Editing a nanobody against a Bacteroidota DUF4142 protein

The target was a DUF4142 domain-containing protein from Bacteroidota: MKKIFALLPAFCFMLIACNDRNDTTTTENTSNTGTSTNTTVDANANTSTTADANSSTTNNVVTDEKSTEFLKKATNSGMAEVQLAKLAQQKATIDAVKNFAAMLERDHSAANQQVKSLADQRHVDVPATISDDKQKMYNDMQKKSGKAFDKEYISMMVKSHNDGISLFENTRSNASDIDVKNFADKTLPTLKMHLDSAKAIQKRYW

The starting binder was a 112-residue nanobody: EVQLVESGGGLVQAGGSLRLSCVASGISIEDSGLAWYRQPPGNERDWVATIFGNLILYADSVKGRFTVSRDNAKNTLYLQMNSLEPEDTATYYCWDSDSDIWGQGTLVTVSS

Backbone model:
């Protein structure tokens, strides 16, 4: 009995999130936005604002360029990691490598769902398929077999997780979007555990 | 809600043994990626071991002395620590990678 797993929480969670953007708050018509500001000035009043109340609840999540770049790169790399992990579960000959790949598939699939949610909330267009260089890496690995596959897969995972940790650390430190920074911060322990695990496999067998 | 509760820490003389427990609720340890970490006083958390399904991996500093095991019926992860050294003094945490939840930790002090 191994099917995991249909019930991923994500299914249930997605349905709910999908609907919450209610723009009826708007008013509609923008007709009201045109204030003749020159005289209303001050506007403030904060004034009062009455006018601004209108959409404040629907937070259009505005994000910064560093976070946009992160969401795109994390999507591309995360999709590639899942595809390579699926390949390794089928082709690896060492049980530790197969089980490590299963862990990576599960963890990166979950992280990818979070990246997609962040990107959707921010209307960031992320890649739908992996980039050409990631596709070439996959195709090259598909041609390998035996223990040469296992050795190269683990070596690639060490390098890709070092690169991923650098990306996530940079985002945690330098992005302005607090939700993206928090996602990076909370995901770093997982990436570091993957790297430590990959290095332990590498040292044990090579 | 995911919770992890460590226990079993304490004071032990060098060369001694302890077994730590991590009782999980809200997840199944059989289906989760779990790890043991330790935080020596004044230092950052260090990776100790990973367990996922049949995958069990150890940091070099504990390999051969520490053994991870689990009891799926009790939803409990164990860390058997043998041949303890003063450098093993730390607060030990279990961690679930899926939920990013840490236990509150259990202190192990190894006296010389």
């Amino acid at each position: 009995m191994k099917k995991i797993f249909a019930l991923l929480p994500a299914f249930c969670f997605m349905l709910i999130a999908c609907n919450d953007r209610n723009d009826t708050t708007t008013t509609e018509n923008t007709s009201n936005t045109g204030t003749s500001t020159n005289t209303t000035v001050d506007a403030n009043a904060n004034t009062s604002t009455t006018a601004d109340a209108n959409s404040s609840t629907t937070n259009n999540v505005v994000t910064d360029e560093k976070s946009t770049e992160f969401l795109k790169k994390a999507t591309n790399s995360g999709m590639a990691e899942v595809q390579l992990a699926k390949l390794a579960q089928q082709k690896a000959t060492i049980d530790a490598v197969k089980n490590f790949a299963a862990m990576l598939e599960r963890d990166h699939s979950a992280a990818n769902q979070q990246v997609k949610s962040l990107a959707d909330q921010r209307h960031v267009d992320v890649p739908a398929t992996i980039s050409d260089d990631k596709q070439k890496m996959y195709n090259d690995m598909q041609k390998k077999s035996g223990k040469a596959f296992d050795k190269e897969y683990i070596s690639m995972m060490v390098k890709s997780h070092n690169d991923g940790i650098s990306l996530f650390e940079n985002t945690r430190s330098n992005a302005s979007d607090i939700d993206v920074k928090n996602f990076a911060d909370k995901t770093l322990p997982t990436l570091k555990m993957h790297l430590d695990s990959a290095k332990a496999i590498q040292k044990r067998y090579w | 809600e995911v919770q992890l509760v460590e226990s079993g820490g304490g004071l032990v003389q060098a060369g001694g043994s302890l077994r730590l427990s991590c009782v999980a609720s809200g997840i199944s340890i059989e289906d989760s990626g779990l790890a043991w970490y330790r935080q020596p006083p004044g230092n950052e958390r260090d990776w100790v071991a990973t367990i996922f399904g049949n995958l069990i991996l150890y940091a070099d500093s504990v390999k051969g002395r520490f053994t991870v095991s689990r009891d799926n019926a009790k939803n409990t992860l164990y860390l058997q620590m043998n041949s303890l050294e003063p450098e093993d003094t730390a607060t030990y945490y279990c961690w679930d990678s899926d939920s990013d939840i840490w236990g509150q930790g259990t202190l192990v002090t190894v006296s010389s």

The site was almost entirely helical. Target M103 and M193 offered a hydrophobic surface that extended to A96, F100, A200 and I201, with polar S197 alongside. The target also presented the charged neighbors R106 and D107, and a stretch from K186 to T190. The nanobody laid CDR2 over the hydrophobic surface, reached R106 with CDR1 and CDR3, and met target D196 and K203 with framework W47 and D60. Numbering runs sequentially along each chain and follows no antibody scheme. All structures were modeled, so every effect on binding is a prediction, not a measurement.

The first variant carried F52Y in CDR2, where the phenylalanine lay against target A102, M103 and R106. Computed binding was essentially unchanged, and the starting design remained the baseline. Tyrosine covered the same residues, suggesting that the ring did the work and the hydroxyl added little.

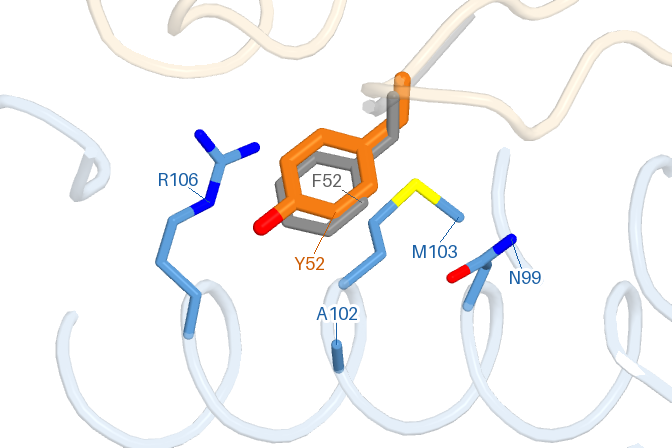
F52Y, with the old side chain in gray, the new one in orange, and target N99, A102, M103 and R106 in blue. Here and below, any dashes link polar atoms that lie close in one sampled model; some don't hold up in repeat predictions, and the text doesn't count them.

L57A and D98G came together. In CDR2, L57 rested on target S197, A200 and I201; in CDR3, D98 formed a salt bridge with target R106 while sitting near the like-charged D107. The pair was predicted to impair binding and was dropped. Alanine retained only S197, and glycine scarcely reached R106 or D107. Binder L55 picked up target I201, but apparently this could not offset the lost packing, the lost salt bridge or both.

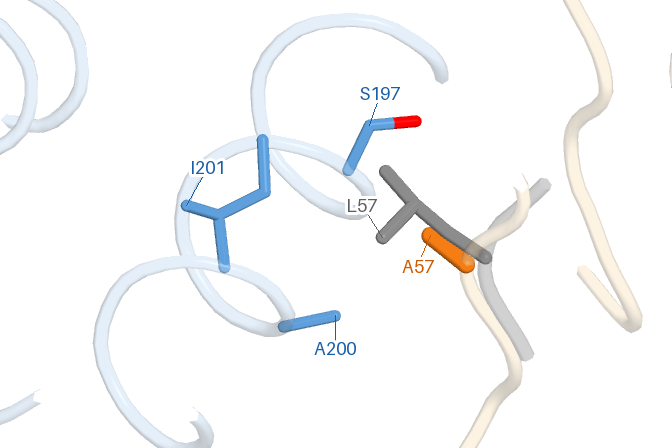
L57A beside target S197, A200 and I201.

S97Y replaced a CDR3 serine that only grazed target R106, D107, T190 and M193. It was predicted to be tolerated without benefit, and the baseline stood. The pose shifted, with tyrosine lying against M103, D107 and M193 and hydrogen bonding to R106 and D107. The contacts do not explain why these additions brought no gain.

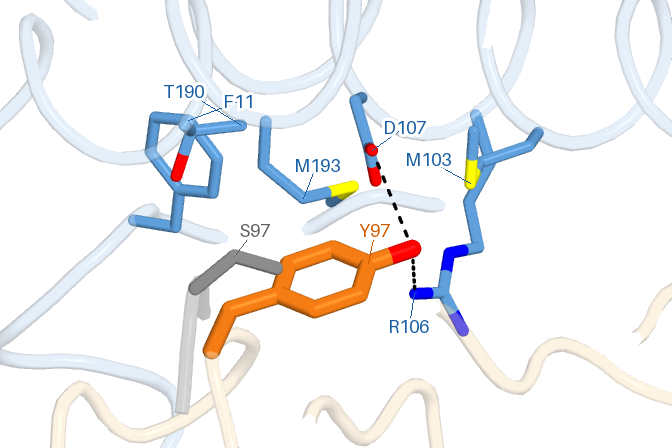
S97Y among target M103, R106, D107, T190 and M193.

The next variant combined T50L and F52L in CDR2. T50 touched target M103 and M193 and hydrogen bonded to S197, while F52 covered A102, M103 and R106. Computed binding went down sharply, and neither edit was kept. The binder could not be placed reliably, so its new contacts were unknown. Leucine offers neither a hydroxyl nor a flat ring, and either absence might have mattered.

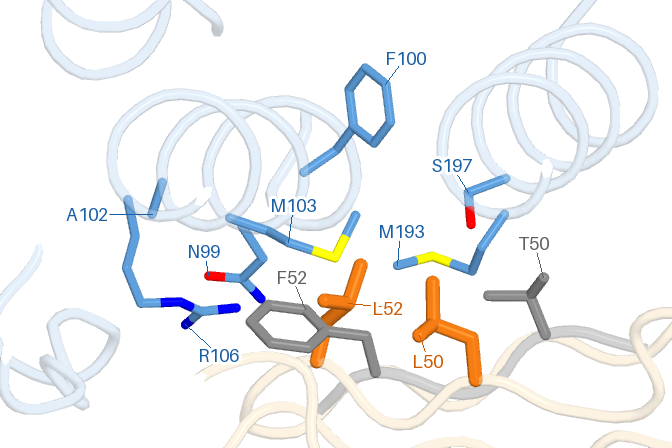
T50L and F52L with target A102, M103, R106, M193 and S197.

L55W and D98W changed the CDR2 leucine seated on target A96, N99 and F100 and the aspartate paired with target R106. The result was a large predicted loss, leaving the baseline in place. W55 kept the leucine's partners and added M103 and I201, W98 leaned on R106 and A110, and binder S97 gained a hydrogen bond to R106. The salt bridge was gone, and the bulky indoles may have fitted poorly despite touching more of the target.

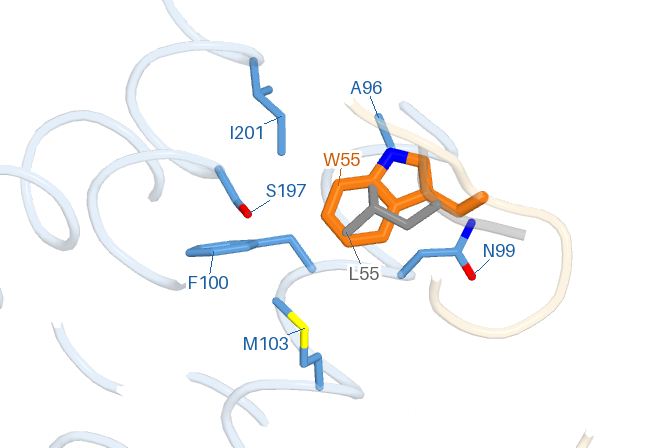
L55W near target A96, N99, F100, M103 and I201.

F52T and L57F exchanged the ring over target A102, M103 and R106 for threonine, and the leucine over S197, A200 and I201 for phenylalanine. They were predicted to destabilize the complex severely and were discarded. No trustworthy pose emerged. Loss of the ring at 52 was a plausible cause, as was crowding at 57.

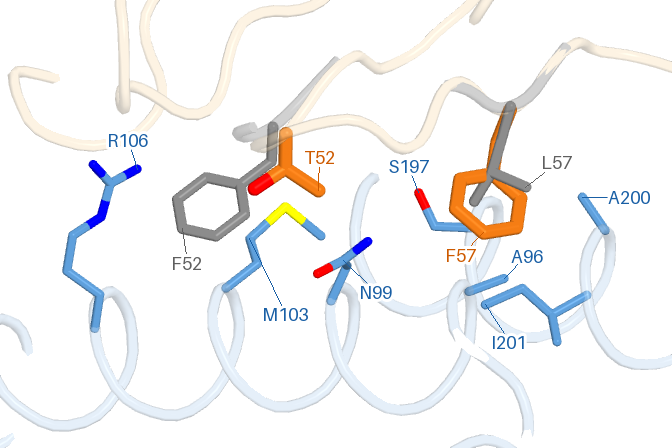
F52T and L57F, with the variant laid onto the earlier pose, near target M103, R106, S197, A200 and I201.

S32T and L55I altered a CDR1 serine at the fringe of target R106 and the leucine on target A96, N99 and F100. Computed binding fell steeply, so the baseline held. The model again gave no dependable placement. Both edits introduce a branch next to the backbone, which can change packing and loop shape even when the chemistry looks conservative, but this variant could not separate their effects.

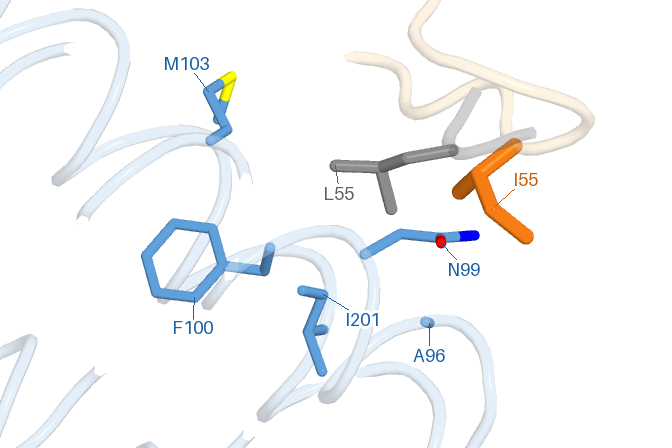
L55I alongside target A96, N99, F100, M103 and I201.

S32Q lengthened that same serine, which had only brushed target R106. The predicted effect was neutral, and serine stayed. Glutamine reached far enough to hydrogen bond to R106, but such a bond may do little more than replace one with water.

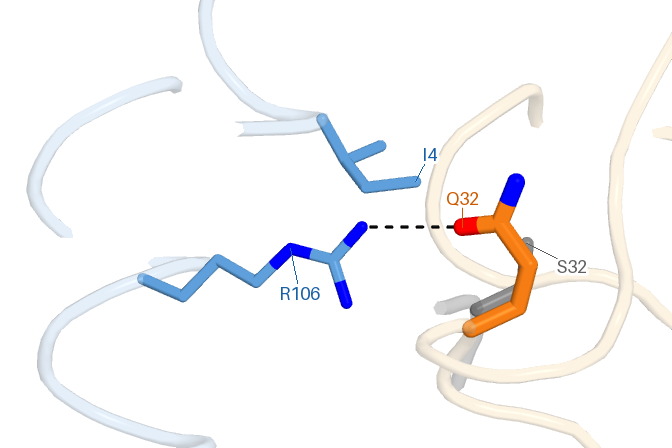
S32Q with target I4 and R106.

G53R and D100F changed a CDR2 glycine with no consistent target contact and a CDR3 aspartate lying against target K186. The pair was predicted to improve binding and became the baseline. R53 only skimmed target N99 and A102, while the binder's new F100 stayed against K186. The pose shifted: binder A35 met target M193 as W95 left it, Y37 hydrogen bonded to the M193 backbone, and S97 hydrogen bonded to target D107. The gain may have come from this reseating, and neither edit could be credited alone.

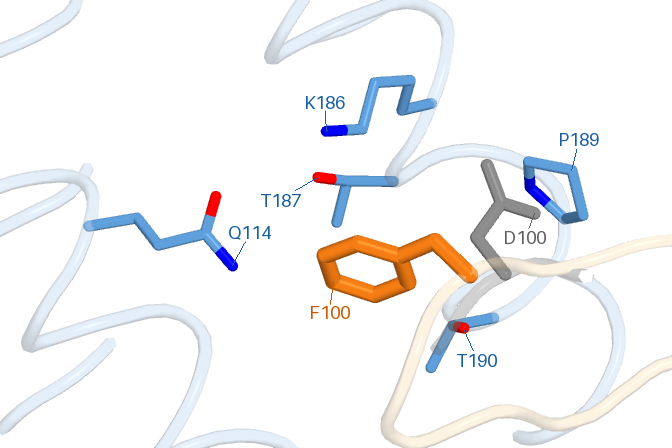
D100F beside target Q114, K186, T187, P189 and T190.

G33P and D98T followed. G33 in CDR1 made only glancing contact with target M103, R106 and M193, and D98 still bridged to R106 close to D107. Computed binding went up, and both edits were carried forward. Proline settled against M103 and R106, while threonine hydrogen bonded to R106 and, through both side chain and backbone, to D107. Binder D31 took over the salt bridge to R106, although F52 lost its packing against R106 and D60 its packing against K203. Filling the space at 33 and trading repulsion from D107 for hydrogen bonds could each have helped.

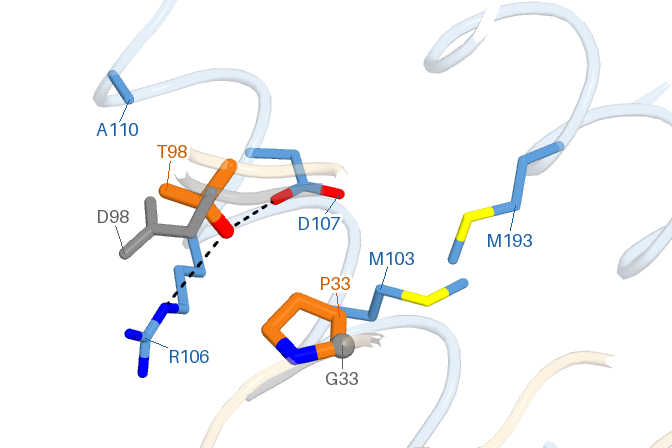
G33P and D98T, with the old binder laid onto the new pose, near target M103, R106, D107, A110 and M193.

D31Y and P33H were both in CDR1, where D31 held target R106 by a salt bridge and a backbone hydrogen bond, and P33 sat against M103 and R106. They were predicted to be highly damaging and were not retained. Tyrosine kept only the backbone bond, while histidine contacted M103 and M193 and hydrogen bonded to D107. Binder A35 came off M193, T50 came off M103, and S97 lost a backbone bond to target T190. The missing charge, disturbance of neighbors by the larger histidine, or both probably accounted for the loss.

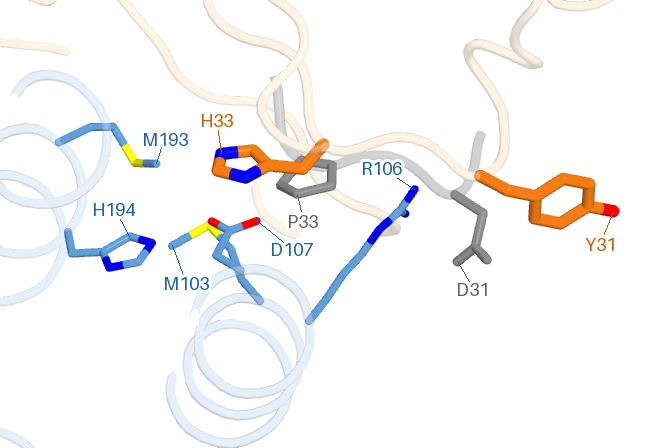
D31Y and P33H with target M103, R106, D107, M193 and H194.

S32A removed the hydroxyl from the serine at the edge of target R106. Computed binding held level, and the baseline was unchanged. Alanine was just as peripheral; binder T98 gained packing against R106 while D31 lost its salt bridge. The hydroxyl seemed dispensable, and the salt bridge could apparently be compensated for.

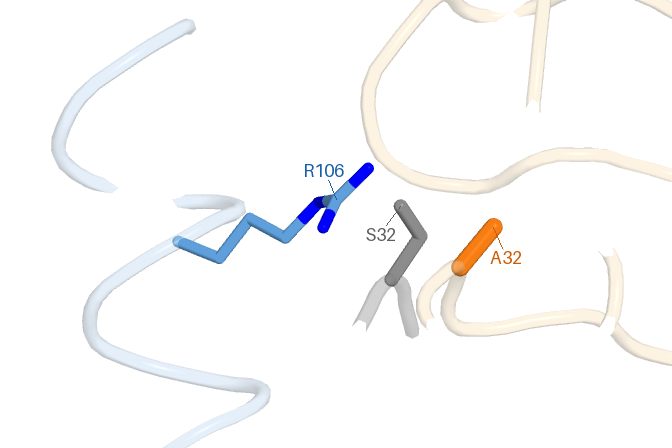
S32A next to target R106.

F100N replaced the binder phenylalanine that by now lay against target F183, K186 and T187. The edit was predicted to be tolerated, though it was not adopted. Asparagine hydrogen bonded to the K186 backbone and binder T98 moved against R106, while A35 left M193 and Y37 lost a bond to the backbone of target P189. The ring therefore seemed unnecessary, hinting that the earlier gain owed more to removing the aspartate or to G53R.

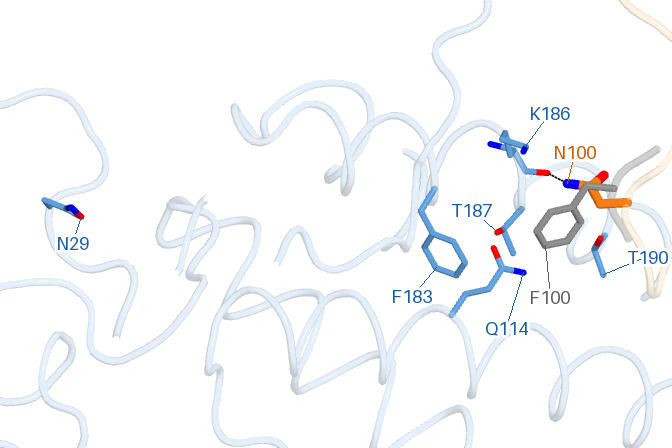
F100N near target Q114, F183, K186, T187 and T190.

F52I put a branched aliphatic side chain in place of the ring on target A102 and M103. It was predicted to impair binding, so phenylalanine stayed. Isoleucine touched target N99 and M103 but not A102. Binder D31 also lost its salt bridge, A35 its contact with M193, and T50 its contact with M103. Together with the tolerated tyrosine and the losses in variants carrying leucine or threonine, this suggested that an aromatic ring at 52 helped seat the surrounding residues.

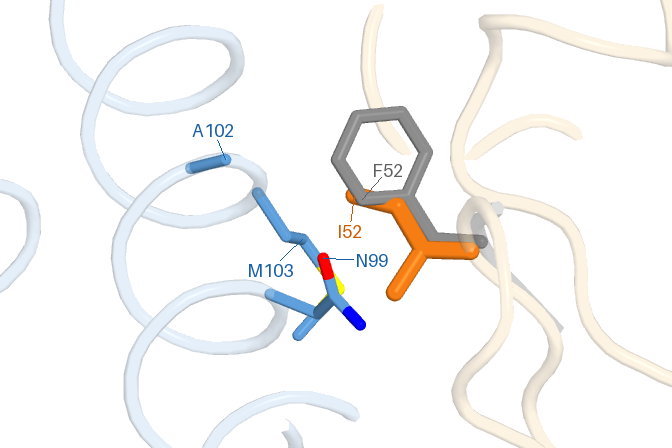
F52I with target N99, A102 and M103.

S99N changed a CDR3 serine that had no lasting contact with the target. It brought a predicted gain and joined the baseline. The asparagine made no steady contact either, but binder W95 gained a hydrogen bond to target T190 and T98 came to rest against R106. Binder R53 also drew near the like-charged R106, which would not be expected to help. The benefit was presumably indirect, perhaps through the shape of CDR3.

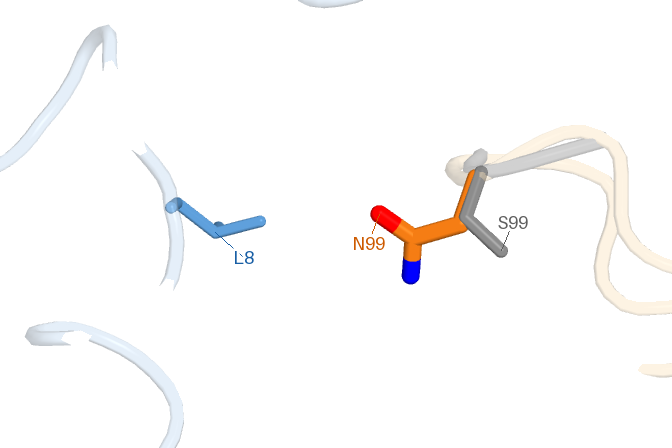
S99N, with the old binder laid onto the new pose and target L8 drawn.

D31Q and T50L replaced the aspartate paired with target R106 and the threonine that touched M103 and M193 while hydrogen bonding to S197. Computed binding went down, and the baseline stood. Glutamine kept the backbone bond without the salt bridge, and leucine kept both methionines without the S197 bond. Binder A35 and Y37 lost contacts with M193; W95 regained that residue, T98 hydrogen bonded to R106, and R53 moved from R106 to target N99. With T50L present in both this and an earlier losing variant, the S197 bond looked useful, though neither isolated it.

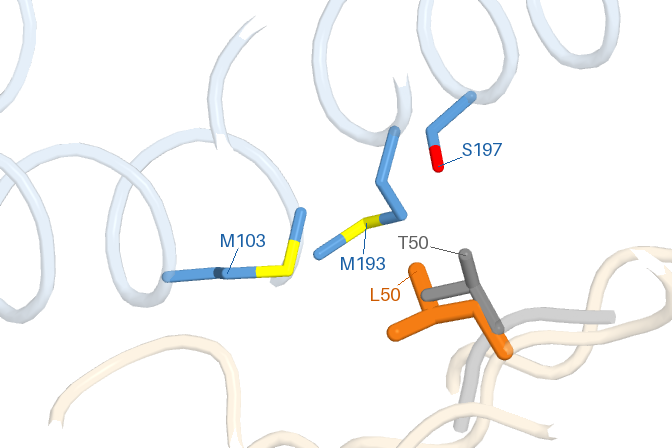
T50L beside target M103, M193 and S197.

S32T and L34A changed CDR1 residues in only faint contact with target R106 and M193, respectively. Predicted binding was about the same, and the edits were not kept. Both replacements remained marginal to the interface. Tolerance of S32T here pointed toward L55I as the cause of the earlier steep loss, although the baseline had changed in between.

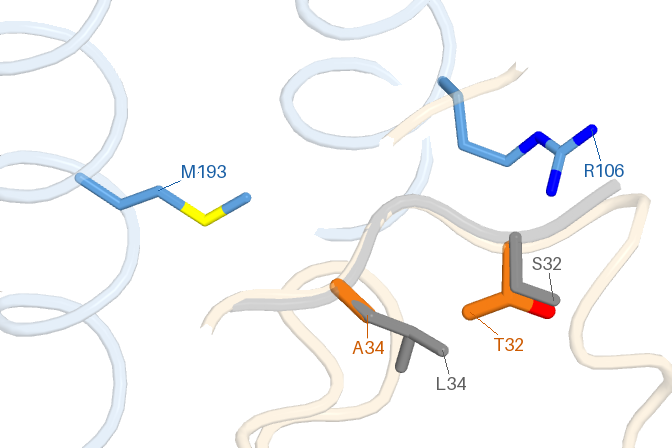
S32T and L34A with target R106 and M193.

The best design overall carried G33P, G53R, D98T, S99N and D100F. It was predicted to bind far better than the start, with a confidently modeled interface.

Its sequence was: EVQLVESGGGLVQAGGSLRLSCVASGISIEDSPLAWYRQPPGNERDWVATIFRNLILYADSVKGRFTVSRDNAKNTLYLQMNSLEPEDTATYYCWDSTNFIWGQGTLVTVSS

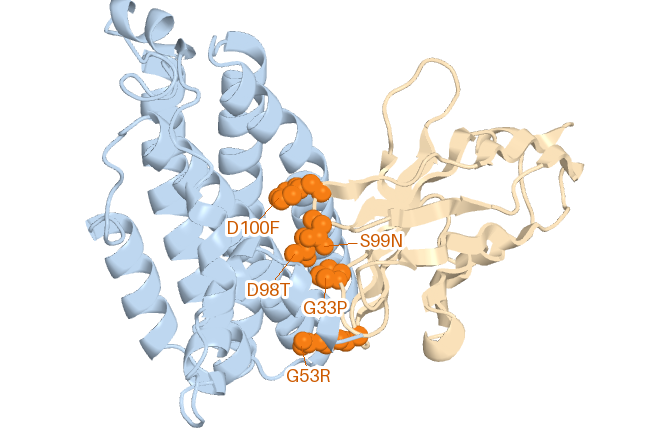
The final complex, with the target in pale blue, the binder in pale orange, and side chains that differ from the start as orange spheres.

The predictions favored a binder that covered the target's hydrophobic surface with closely fitting side chains: an aromatic ring at 52, leucines at 55 and 57, and a threonine at 50 able to reach target S197. Only the preference at 52 rested on single edits. Around target M103, R106 and D107, they favored proline at 33 together with a small, neutral hydrogen-bonding residue at 98, leaving binder D31 to supply the negative charge. Binder A35, Y37, W47, W95 and S97 supported the interface along target P189 to D196, and D60 paired with K203. Asparagine at binder 99 was predicted to help without steady contact, position 100 accepted phenylalanine or asparagine, and position 32 was permissive. The models argued against removing the ring at 52 and, less cleanly, against reshaping either leucine, losing the hydroxyl at 50 or the charge at 31, and placing bulky rings at 33 or 98, even where those rings made new contacts.